# Fitting a minibinder to a bacterial transaminase

A proline, flanked by an alanine and a lysine, sat midway along an extended loop of the target, a bacterial branched-chain-amino-acid transaminase. A 90-residue helical minibinder was modelled against that loop and its surroundings.

Target sequence: MTTALAWLDGEYLQYDQMNLSPVTHSLSYASSVYEGMRSYGGKVFKCEEHLQRLQQSARLFKHDLHYTNASLTEACNELLKRNELQDAYIKIIVFYDEADVSFMGRGCHSKVVIFVLPFAPKAATTPYRLTTASWRRAPTDCHPYQAKTSSTYAISFLSFRDKDEAFDDVLFLSTSDTVCESSGSNIFFVKGSQLVTPTTEMALAGITRHVIIDELAPALDLQVIQRDISSSELGQFDGAFLCGTAMEITEVSGIDGVHYERNQWVELLITQYRKSVMHTRS

Starting binder: SISLPIMQALFLLQVFLANNPEALEAFESGGASDDELAEEMKDYLSKSEYEDFKEGAKELREKGIKLSKNDPKFQELMREMDKYQSQFGF

In silico complex, binder last:
């Protein structure tokens, strides 16, 4: 890690050569937005889609994001090459600097950092056990769900740290006891040959979620129902799984006292997702 | 608690299995020996990757841990790696 390279506004720097002022605006005011992507065999999966979402998040937070998607794609590819990584997690953060320490921060510049970590694709899926989170997802008029912003991490961090270590992740509920998302993933349920998932009103519109809905489920002739799901319904489903860039598709074996057997549709979705990301190494 | 050589070996094993479905099936069935697995991985990995794998595999062997779903110490290490890795995927 100390010799790993990151990209900061056009420069390739070792991690210990990057400095952040303690009065950086985004540190105090949570004004940063970000993206997370994966590379498989040297190729960044759904890169354009992730970068389009970054542009949307940046616009909402008034960032002056000067870089085109093409230039950011080039930076990600060069960073993978320089770090000699084929299978990686790629994080992009857009943040306000320390040039203006006032809350409005109009004198700040938007800065962009990209860094990469080795990140193995899942070979065998160990099902996750979830517990309902100690905190709730805010109503739609209390949080900008259209942006992938650092402020979301505060509640996810608290809830993840509060959970019993016997559980692998948390499941967030709304203030009306509807199912939202996990700490970093979307959730789907299986009922017969149908997939049921919450809407994106109080959950991130995940890129992996989109792949499942628009590509994988149709290829398997699976219907997808997007609707509110009451926490009281959890026992009525035949199976469940999480999905996300890092999570890929990961089966859920239980949520608190509700248990799910392994489900053949989930296993097929896992297999199809692996095929969609698999590339011959160069 | 996991040493760097072991982490690297488990990472490389995971990459190999994810990209080689027949090897994954053999691994899941418990039919592949550590030596058979290592030989297949040698053909798949770069020279530097294979040297990293060998270093971690040696440490696992010294601890009496087999590269097998049927070895409970191995399973715990794989679960620890998954937990650690998941913390970076936000």
């Amino acid at each position: 890690m100390t010799t790993a390279l990151a990209w900061l506004d056009g420069e390739y720097l070792q991690y210990d050569q990057m400095n952040l002022s303690p009065v950086t605006h985004s540190l105090s005011y949570a004004s940063s937005v970000y993206e997370g992507m994966r590379s498989y065999g040297g190729k960044v999966f759904k890169c354009e889609e992730h970068l389009q979402r970054l542009q949307q998040s940046a616009r909402l937070f008034k960032h002056d994001l000067h870089y085109t998607n093409a230039s950011l794609t080039e930076a990600c590819n060069e960073l993978l090459k320089r770090n000699e990584l084929q299978d990686a997690y790629i994080k992009i953060i857009v943040f306000y600097d320390e040039a203006d320490v006032s809350f409005m921060g109009r004198g700040c510049h938007s800065k962009v950092v990209i860094f990469v970590l080795p990140f193995a694709p899942k070979a065998a899926t160990t099902p996750y056990r979830l517990t309902t989170a100690s905190w709730r997802r805010a109503p739609t008029d209390c949080h900008p769900y259209q942006a992938k912003t650092s402020s979301t991490y505060a509640i996810s961090f608290l809830s993840f740290r509060d959970k019993d270590e016997a559980f692998d992740d948390v499941l967030f509920l709304s203030t009306s006891d509807t199912v939202c998302e996990s700490s970093g993933s979307n959730i789907f349920f299986v009922k017969g040959s149908q997939l049921v998932t919450p809407t994106t009103e109080m959950a991130l519109a995940g890129i992996t979620r989109h792949v499942i809905i628009d590509e994988l489920a149709p290829a398997l002739d699976l219907q997808v129902i997007q609707r509110d799901i009451s926490s009281s319904e959890l026992g009525q489903f035949d199976g469940a799984f999480l999905c996300g860039t890092a999570m890929e598709i990961t089966e859920v074996s239980g949520i608190d006292g509700v248990h799910y057997e392994r489900n053949q549709w989930v296993e097929l979705l896992i297999t199809q997702y692996r095929k969609s990301v698999m590339h011959t190494r160069s | 608690s996991i040493s760097l050589p072991i982490m690297q070996a488990l990472f490389l094993l995971q990459v190999f299995l994810a990209n080689n479905p027949e090897a994954l099936e053999a691994f899941e069935s418990g039919g592949a020996s550590d030596d058979e697995l290592a030989e297949e991985m040698k053909d798949y990995l770069s020279k530097s990757e294979y040297e990293d794998f060998k270093e971690g595999a040696k440490e696992l062997r010294e601890k009496g841990i087999k590269l097998s779903k049927n070895d409970p110490k191995f399973q715990e290490l794989m679960r620890e790696m998954d937990k650690y890795q998941s913390q970076f995927g936000f």

Every structure and every effect on binding described here was predicted by computation, not measured.

At the start, the binder's first and fifth helices lay against the target loop around that proline, P121. Binder Y44 and E49 met target R281, while the binder's last residue, F90, reached target Y153, S183 and G184. Each trial changed the working design, meaning the best binder up to that point.

## Trial 1: L45A + E49W

L45A + E49W greatly reduced predicted binding, and the starting design stayed. Binder E49, in helix 4, had formed a salt bridge with target R281, which L45 grazed. Both contacts vanished, and the tryptophan settled against target M1, L85 and P118 as the whole binder shifted. The bulky ring may have favored a poorer placement, though its effect could not be separated from that of L45A.

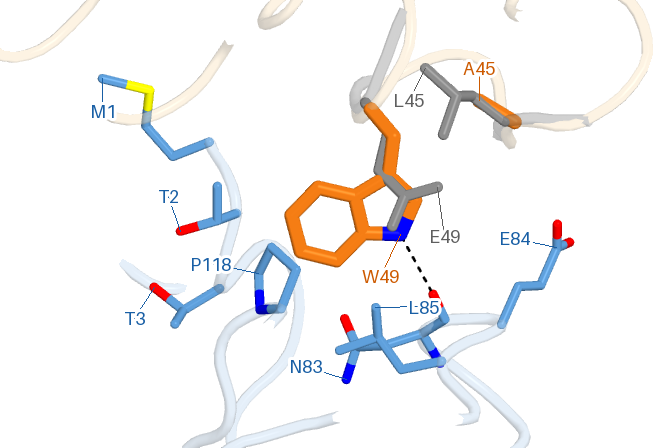
E49W and L45A near target M1, N83, L85 and P118, with the old binder overlaid on the new pose, old side chains gray, new ones orange and target residues blue. The close-ups each come from a single predicted structure, whose polar contacts are dashed; the discussion ignores those that don't recur across predictions.

## Trial 2: A18M + E49G

A18M + E49G scored below the working design and was dropped. In helix 1, methionine kept the alanine's contact with target P121 and extended to A123 and R274. Glycine gave up the salt bridge to target R281, and binder Y44 left that arginine too. Crowding at position 18 or a helix loosened by glycine could have outweighed the added contacts.

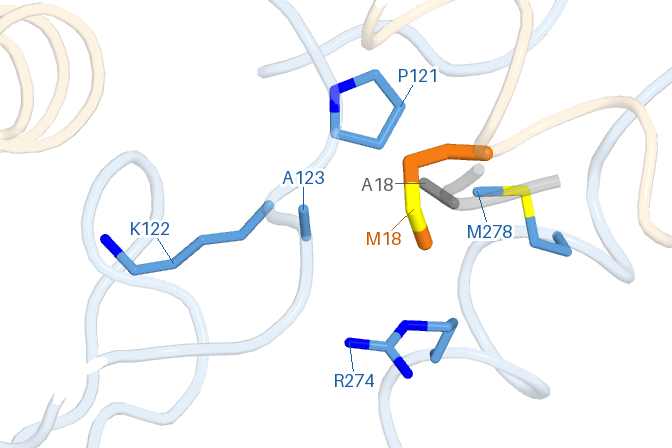
A18M beside target P121, A123 and R274.

## Trial 3: G89A + F90I

With G89A + F90I, predicted binding was essentially unchanged, and neither was kept. The new alanine rested against target A246. Isoleucine preserved the phenylalanine's contacts with target Y153 and G184 and its backbone hydrogen bond to K91, but lost those with S183 and Y89. The binder's tail apparently could manage without an aromatic ring.

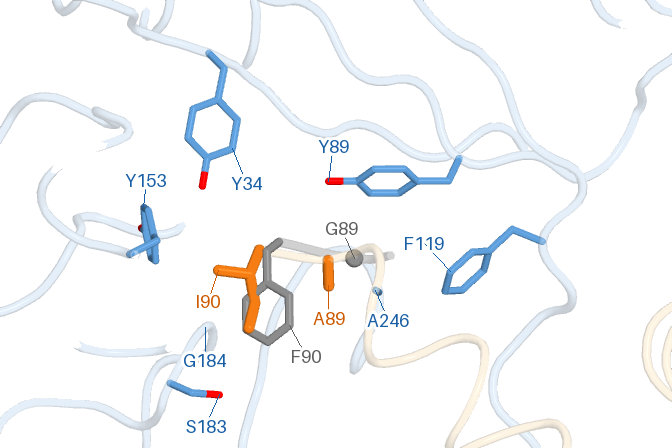
F90I and G89A among target Y89, Y153, S183, G184 and A246.

## Trial 4: L24F + D82S

L24F + D82S came out behind in the prediction and was set aside. The phenylalanine, in helix 2, found target A123 and A124. In helix 5, however, binder D82 had made a salt bridge with target K122 and a hydrogen bond to Y128, and serine kept neither. Losing the charge pair was a plausible cause, although D82S was not tested alone.

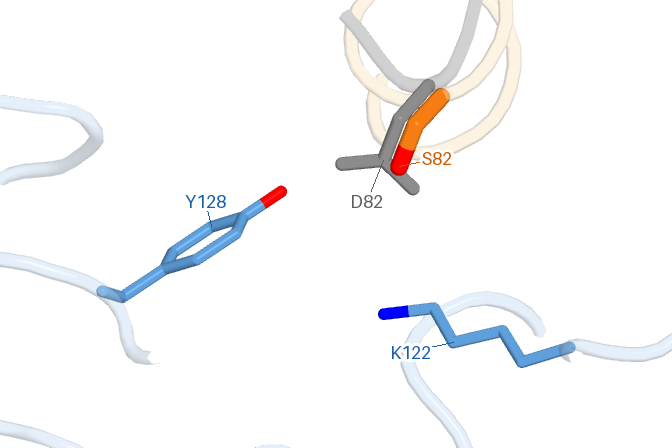
D82S with target K122 and Y128.

## Trial 5: Y44Q + Q85W

Y44Q + Q85W scored about level with the working design, which stayed in place. Tryptophan still lay against target F119 but lacked the glutamine's hydrogen bond to the A120 backbone. Binder positions 44 and 49 both let go of target R281. New contacts elsewhere, including binder F27 against target A124, may have offset these losses.

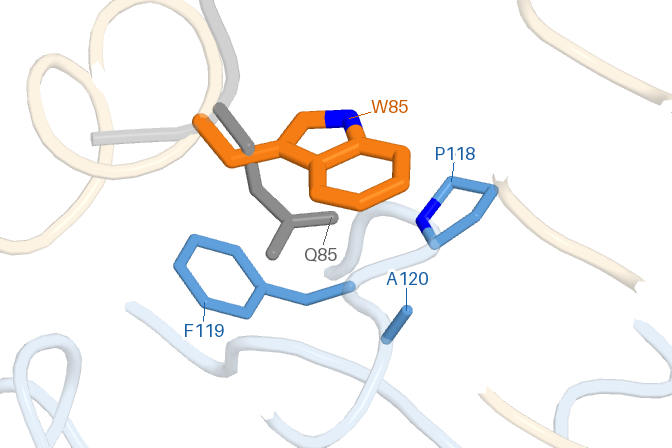
Q85W alongside target P118, F119 and A120.

## Trial 6: Q14N

Q14N improved predicted binding and entered the working design. The glutamine in helix 1 had pressed against target A120 and A123, whereas asparagine, one carbon shorter, only skimmed the loop. Other binder residues gained contacts: V15 with target P121, L17 with A123 and L24 with R274. The shorter side chain may have let its neighbors settle closer.

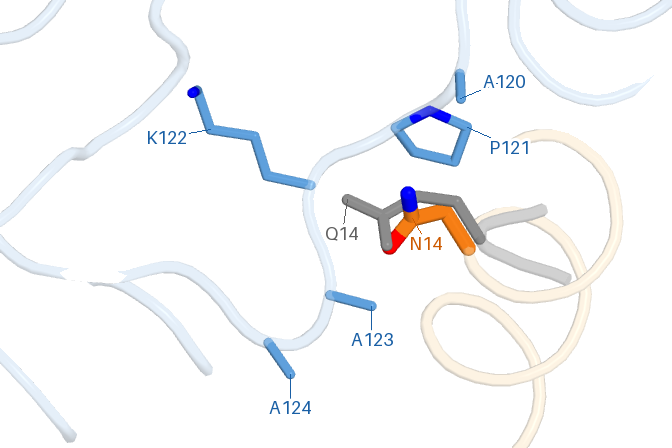
Q14N next to the target loop from A120 to A124.

## Trial 7: E28D + M78Q

By the model, E28D + M78Q made the design far less likely to bind, so the pair was discarded. Binder E28 had only brushed target A123 and A124, and M78 had brushed A124. Neither replacement held a lasting contact. Such small losses did not explain so large a drop.

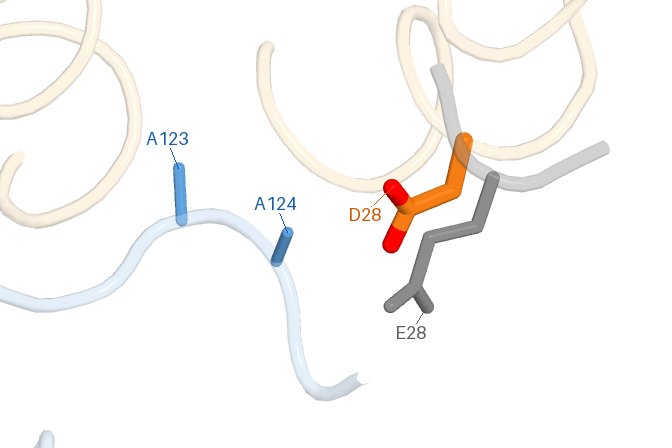
E28D with target A123 and A124.

## Trial 8: A18E + L24E

A18E + L24E scored far below the working design and went no further. Binder A18 had nestled against target P121 and R274, and L24 against A123 and R274. With the glutamates, the binder could not be placed reliably. Although an arginine was nearby, the cost of stripping water from charged groups at largely nonpolar contacts may have been too high.

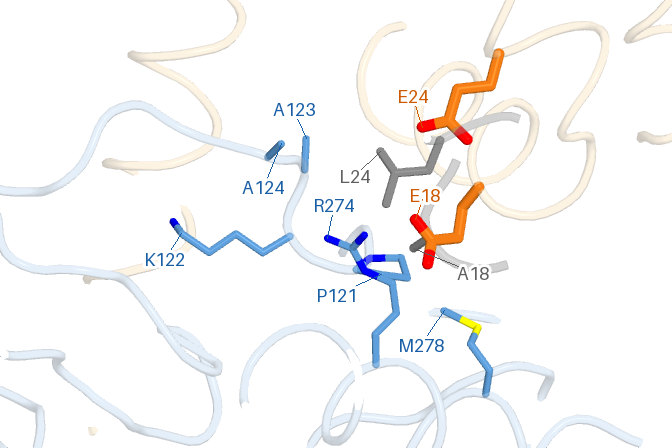
A18E and L24E with target P121, A123 and R274.

## Trial 9: V15N + L17V

Predicted binding fell sharply with V15N + L17V, and both were rejected. Binder V15 had leaned on target D87 and P121, and L17 on A123. The variant's placement was too uncertain to reveal new contacts. Making one side chain polar and shortening the other probably eroded the nonpolar surface that helix 1 offered the loop.

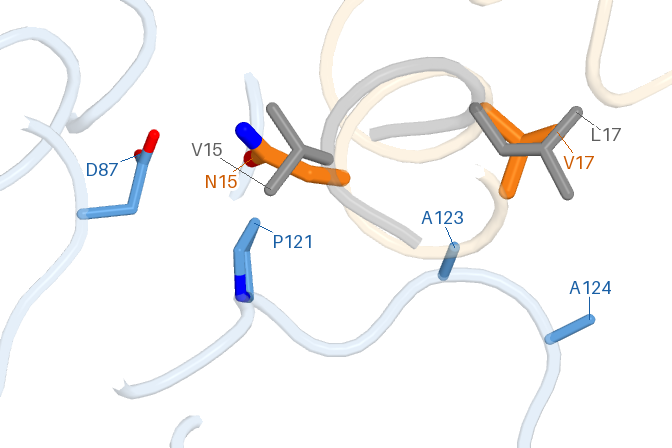
V15N and L17V, overlaid on the earlier design's pose, near target D87, P121 and A123.

## Trial 10: A18S

A18S alone was expected to hurt binding, so alanine stayed. It had touched target P121 and R274, while serine touched P121 and A123. Serine adds only a hydroxyl, but that group needs a hydrogen-bond partner, which a proline ring cannot supply. Alanine's nonpolar surface and stronger preference for helices may both have mattered.

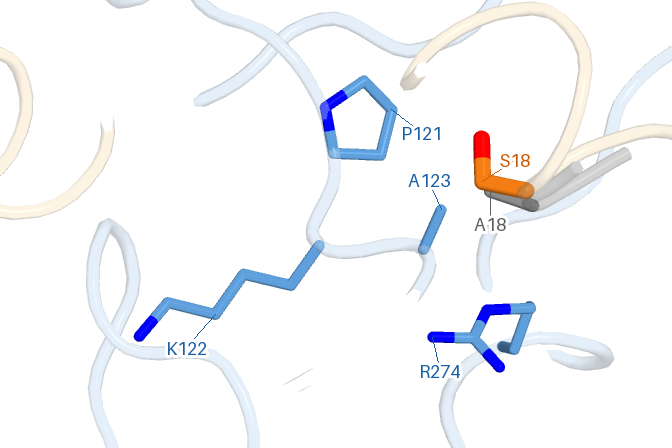
A18S beside target P121, A123 and R274.

## Trial 11: E28Q + R79H

E28Q + R79H came out ahead in the prediction, and both were carried forward. Binder position 28 remained at the fringe, near target A124. In helix 5, R79 had touched target T126 and formed a salt bridge with D168. Histidine fitted against T126, Y128 and D168 and hydrogen-bonded to the aspartate, while binder K83 took over the salt bridge and also met Y128. This rearrangement seemed the likelier source of the gain, though neither change was isolated.

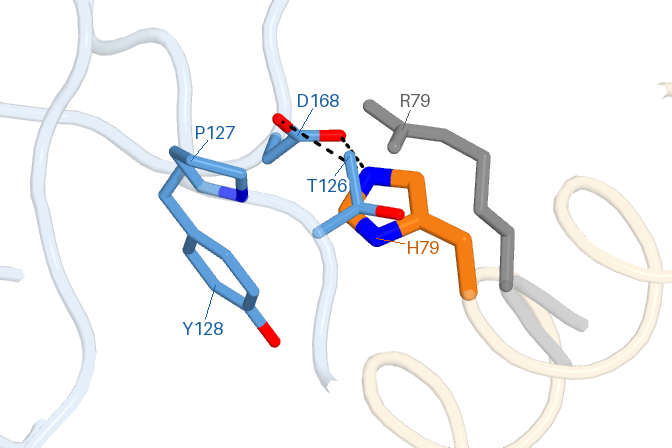
R79H among target T126, P127, Y128 and D168.

## Trial 12: Y44N + Q87K

Y44N + Q87K reduced predicted binding and was not adopted. Asparagine lost the tyrosine's contact with target R281, and lysine, like the glutamine before it, only grazed target F160. The tyrosine's contact had also disappeared in trial 5 at no net cost, so the contacts did not settle the cause.

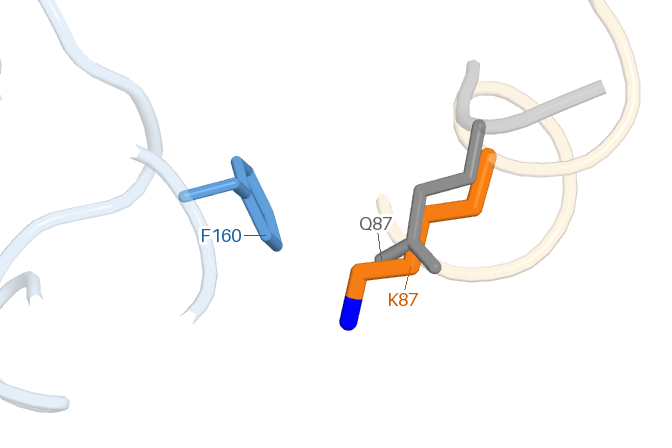
Q87K near target F160.

## Trial 13: M81F + F88M

M81F + F88M scored above the working design and became part of it. Both lay in helix 5. Binder M81 had scarcely reached target A120, but phenylalanine rested against it. At position 88, methionine kept the contact with target L117, though not the backbone hydrogen bond to Y89. Binder N14 also gained a hydrogen bond to the target's A123 backbone, and V15 met A120. Together, the changes may have seated both helices more snugly on the loop.

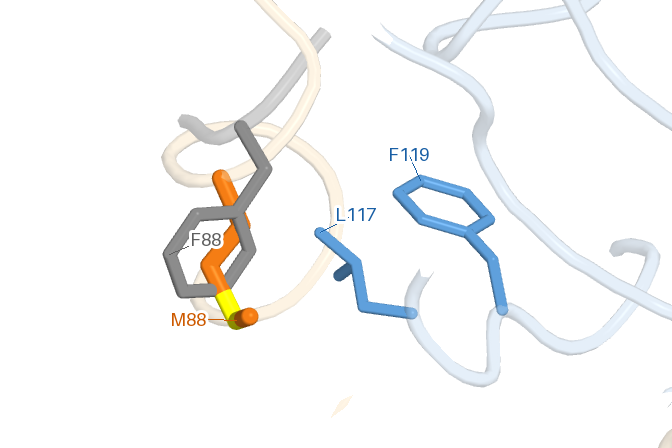
F88M beside target L117 and F119.

## Trial 14: A18R + K83Q

A18R + K83Q left the design less likely to bind, by the model, and was dropped. Arginine reached beyond target P121 to make a hydrogen bond with the K122 backbone and a salt bridge with E248, but it also brought its positive charge close to R274. Glutamine traded binder K83's salt bridge with target D168 for a hydrogen bond and lost Y128. Repulsion, the missing charge pair or both could have outweighed the gains.

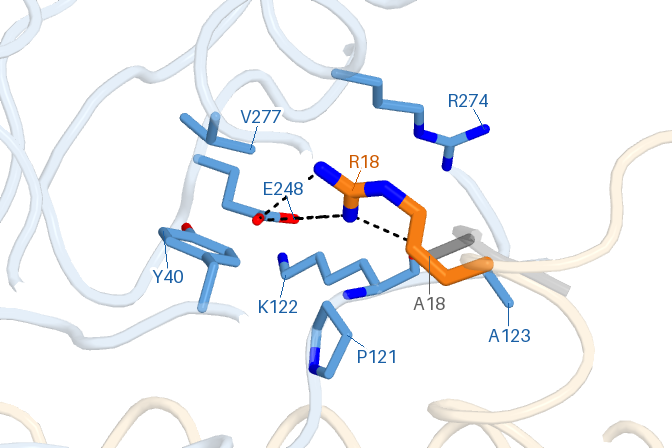
A18R among target P121, K122, E248 and R274.

## Trial 15: F90M

F90M made no clear difference to predicted binding, and phenylalanine was retained. Methionine kept the contacts with target Y153 and S183 and the backbone hydrogen bond to K91. It lost G184 but added a backbone hydrogen bond to Y153. As with isoleucine earlier, another sizeable nonpolar side chain appeared to serve.

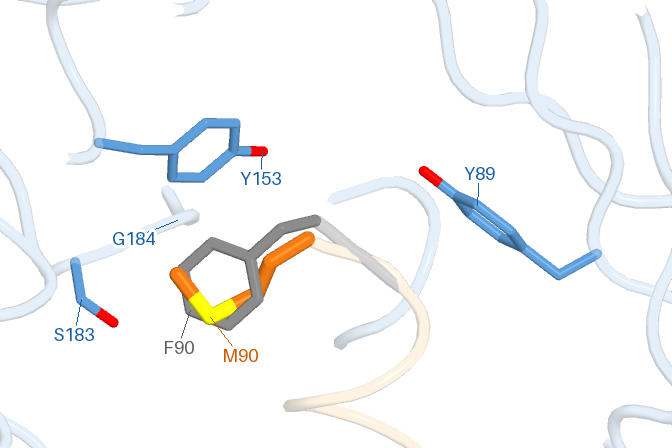
F90M with target Y89, Y153, S183 and G184.

## Trial 16: G89A

G89A, this time alone, roughly tied with the working design in the prediction and was not kept. Alanine preserved the glycine's backbone hydrogen bond to target Y89 and added contact with Y89 and F119. There seemed to be room for a methyl group, but little to gain from it.

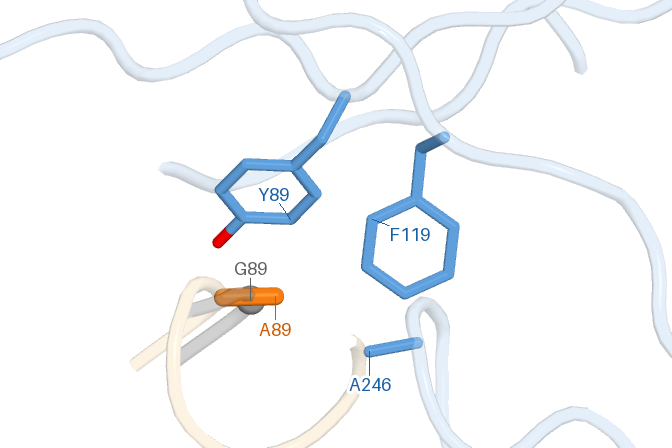
G89A near target Y89, F119 and A246.

## Trial 17: N19Y

N19Y left predicted binding about the same, so the working design stood. Binder N19 had lightly touched target M278 and H279. Tyrosine lay against target D87, P121, M278 and R281 and hydrogen-bonded to D87 and the G41 backbone. Meanwhile, binder V15 lost D87, and binder Y44 and E49 lost R281. The gains and losses may simply have cancelled.

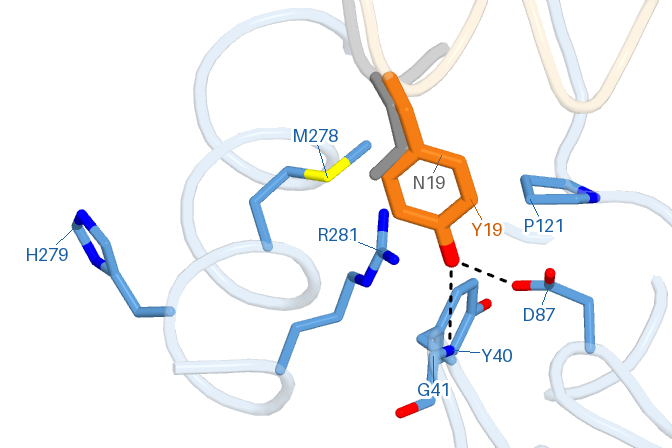
N19Y among target G41, D87, P121, M278 and R281.

## The final design and what the target wants

The best design overall came from trial 13 and carried Q14N + E28Q + R79H + M81F + F88M. Its predicted binding was far better than that of the start, and its interface was modelled with confidence.

Final binder: SISLPIMQALFLLNVFLANNPEALEAFQSGGASDDELAEEMKDYLSKSEYEDFKEGAKELREKGIKLSKNDPKFQELMHEFDKYQSQMGF

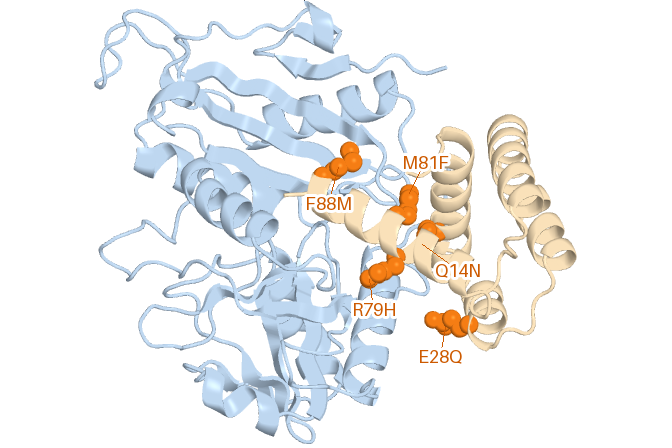
The whole final complex, with the target pale blue, the binder pale orange and side chains that differ from the start shown as orange spheres.

The predictions favored a close, largely nonpolar fit to the target stretch from L117 to A124. Binder helix 1 supplied aromatic F11, never varied, and compact V15 and A18, with a short amide preferred at position 14. Nonpolar L24 and F27 extended that surface from helix 2, and the pairing of F81 with M88 completed it from helix 5.

Beside this patch, the predictions favored matched polar partners: binder D82 for target K122, and binder H79 and K83 for target D168 and Y128, though this evidence came from paired changes. The tail was more forgiving, accepting glycine or alanine at 89 and several sizeable nonpolar residues at 90. Contacts with target R281 appeared replaceable when others formed.

The changes to avoid, by the model, began at binder position 18, where every variant lacking alanine fell behind, although only serine was tested alone. Pairs that put polar groups at 15 or 24, or removed the charge at 82 or 83, also fared poorly, as did both pairs replacing E49, Y44N + Q87K and the unexplained E28D + M78Q. Extra contacts alone were no guarantee of a gain. Around target P121, the predictions favored compact side chains that left room for their neighbors.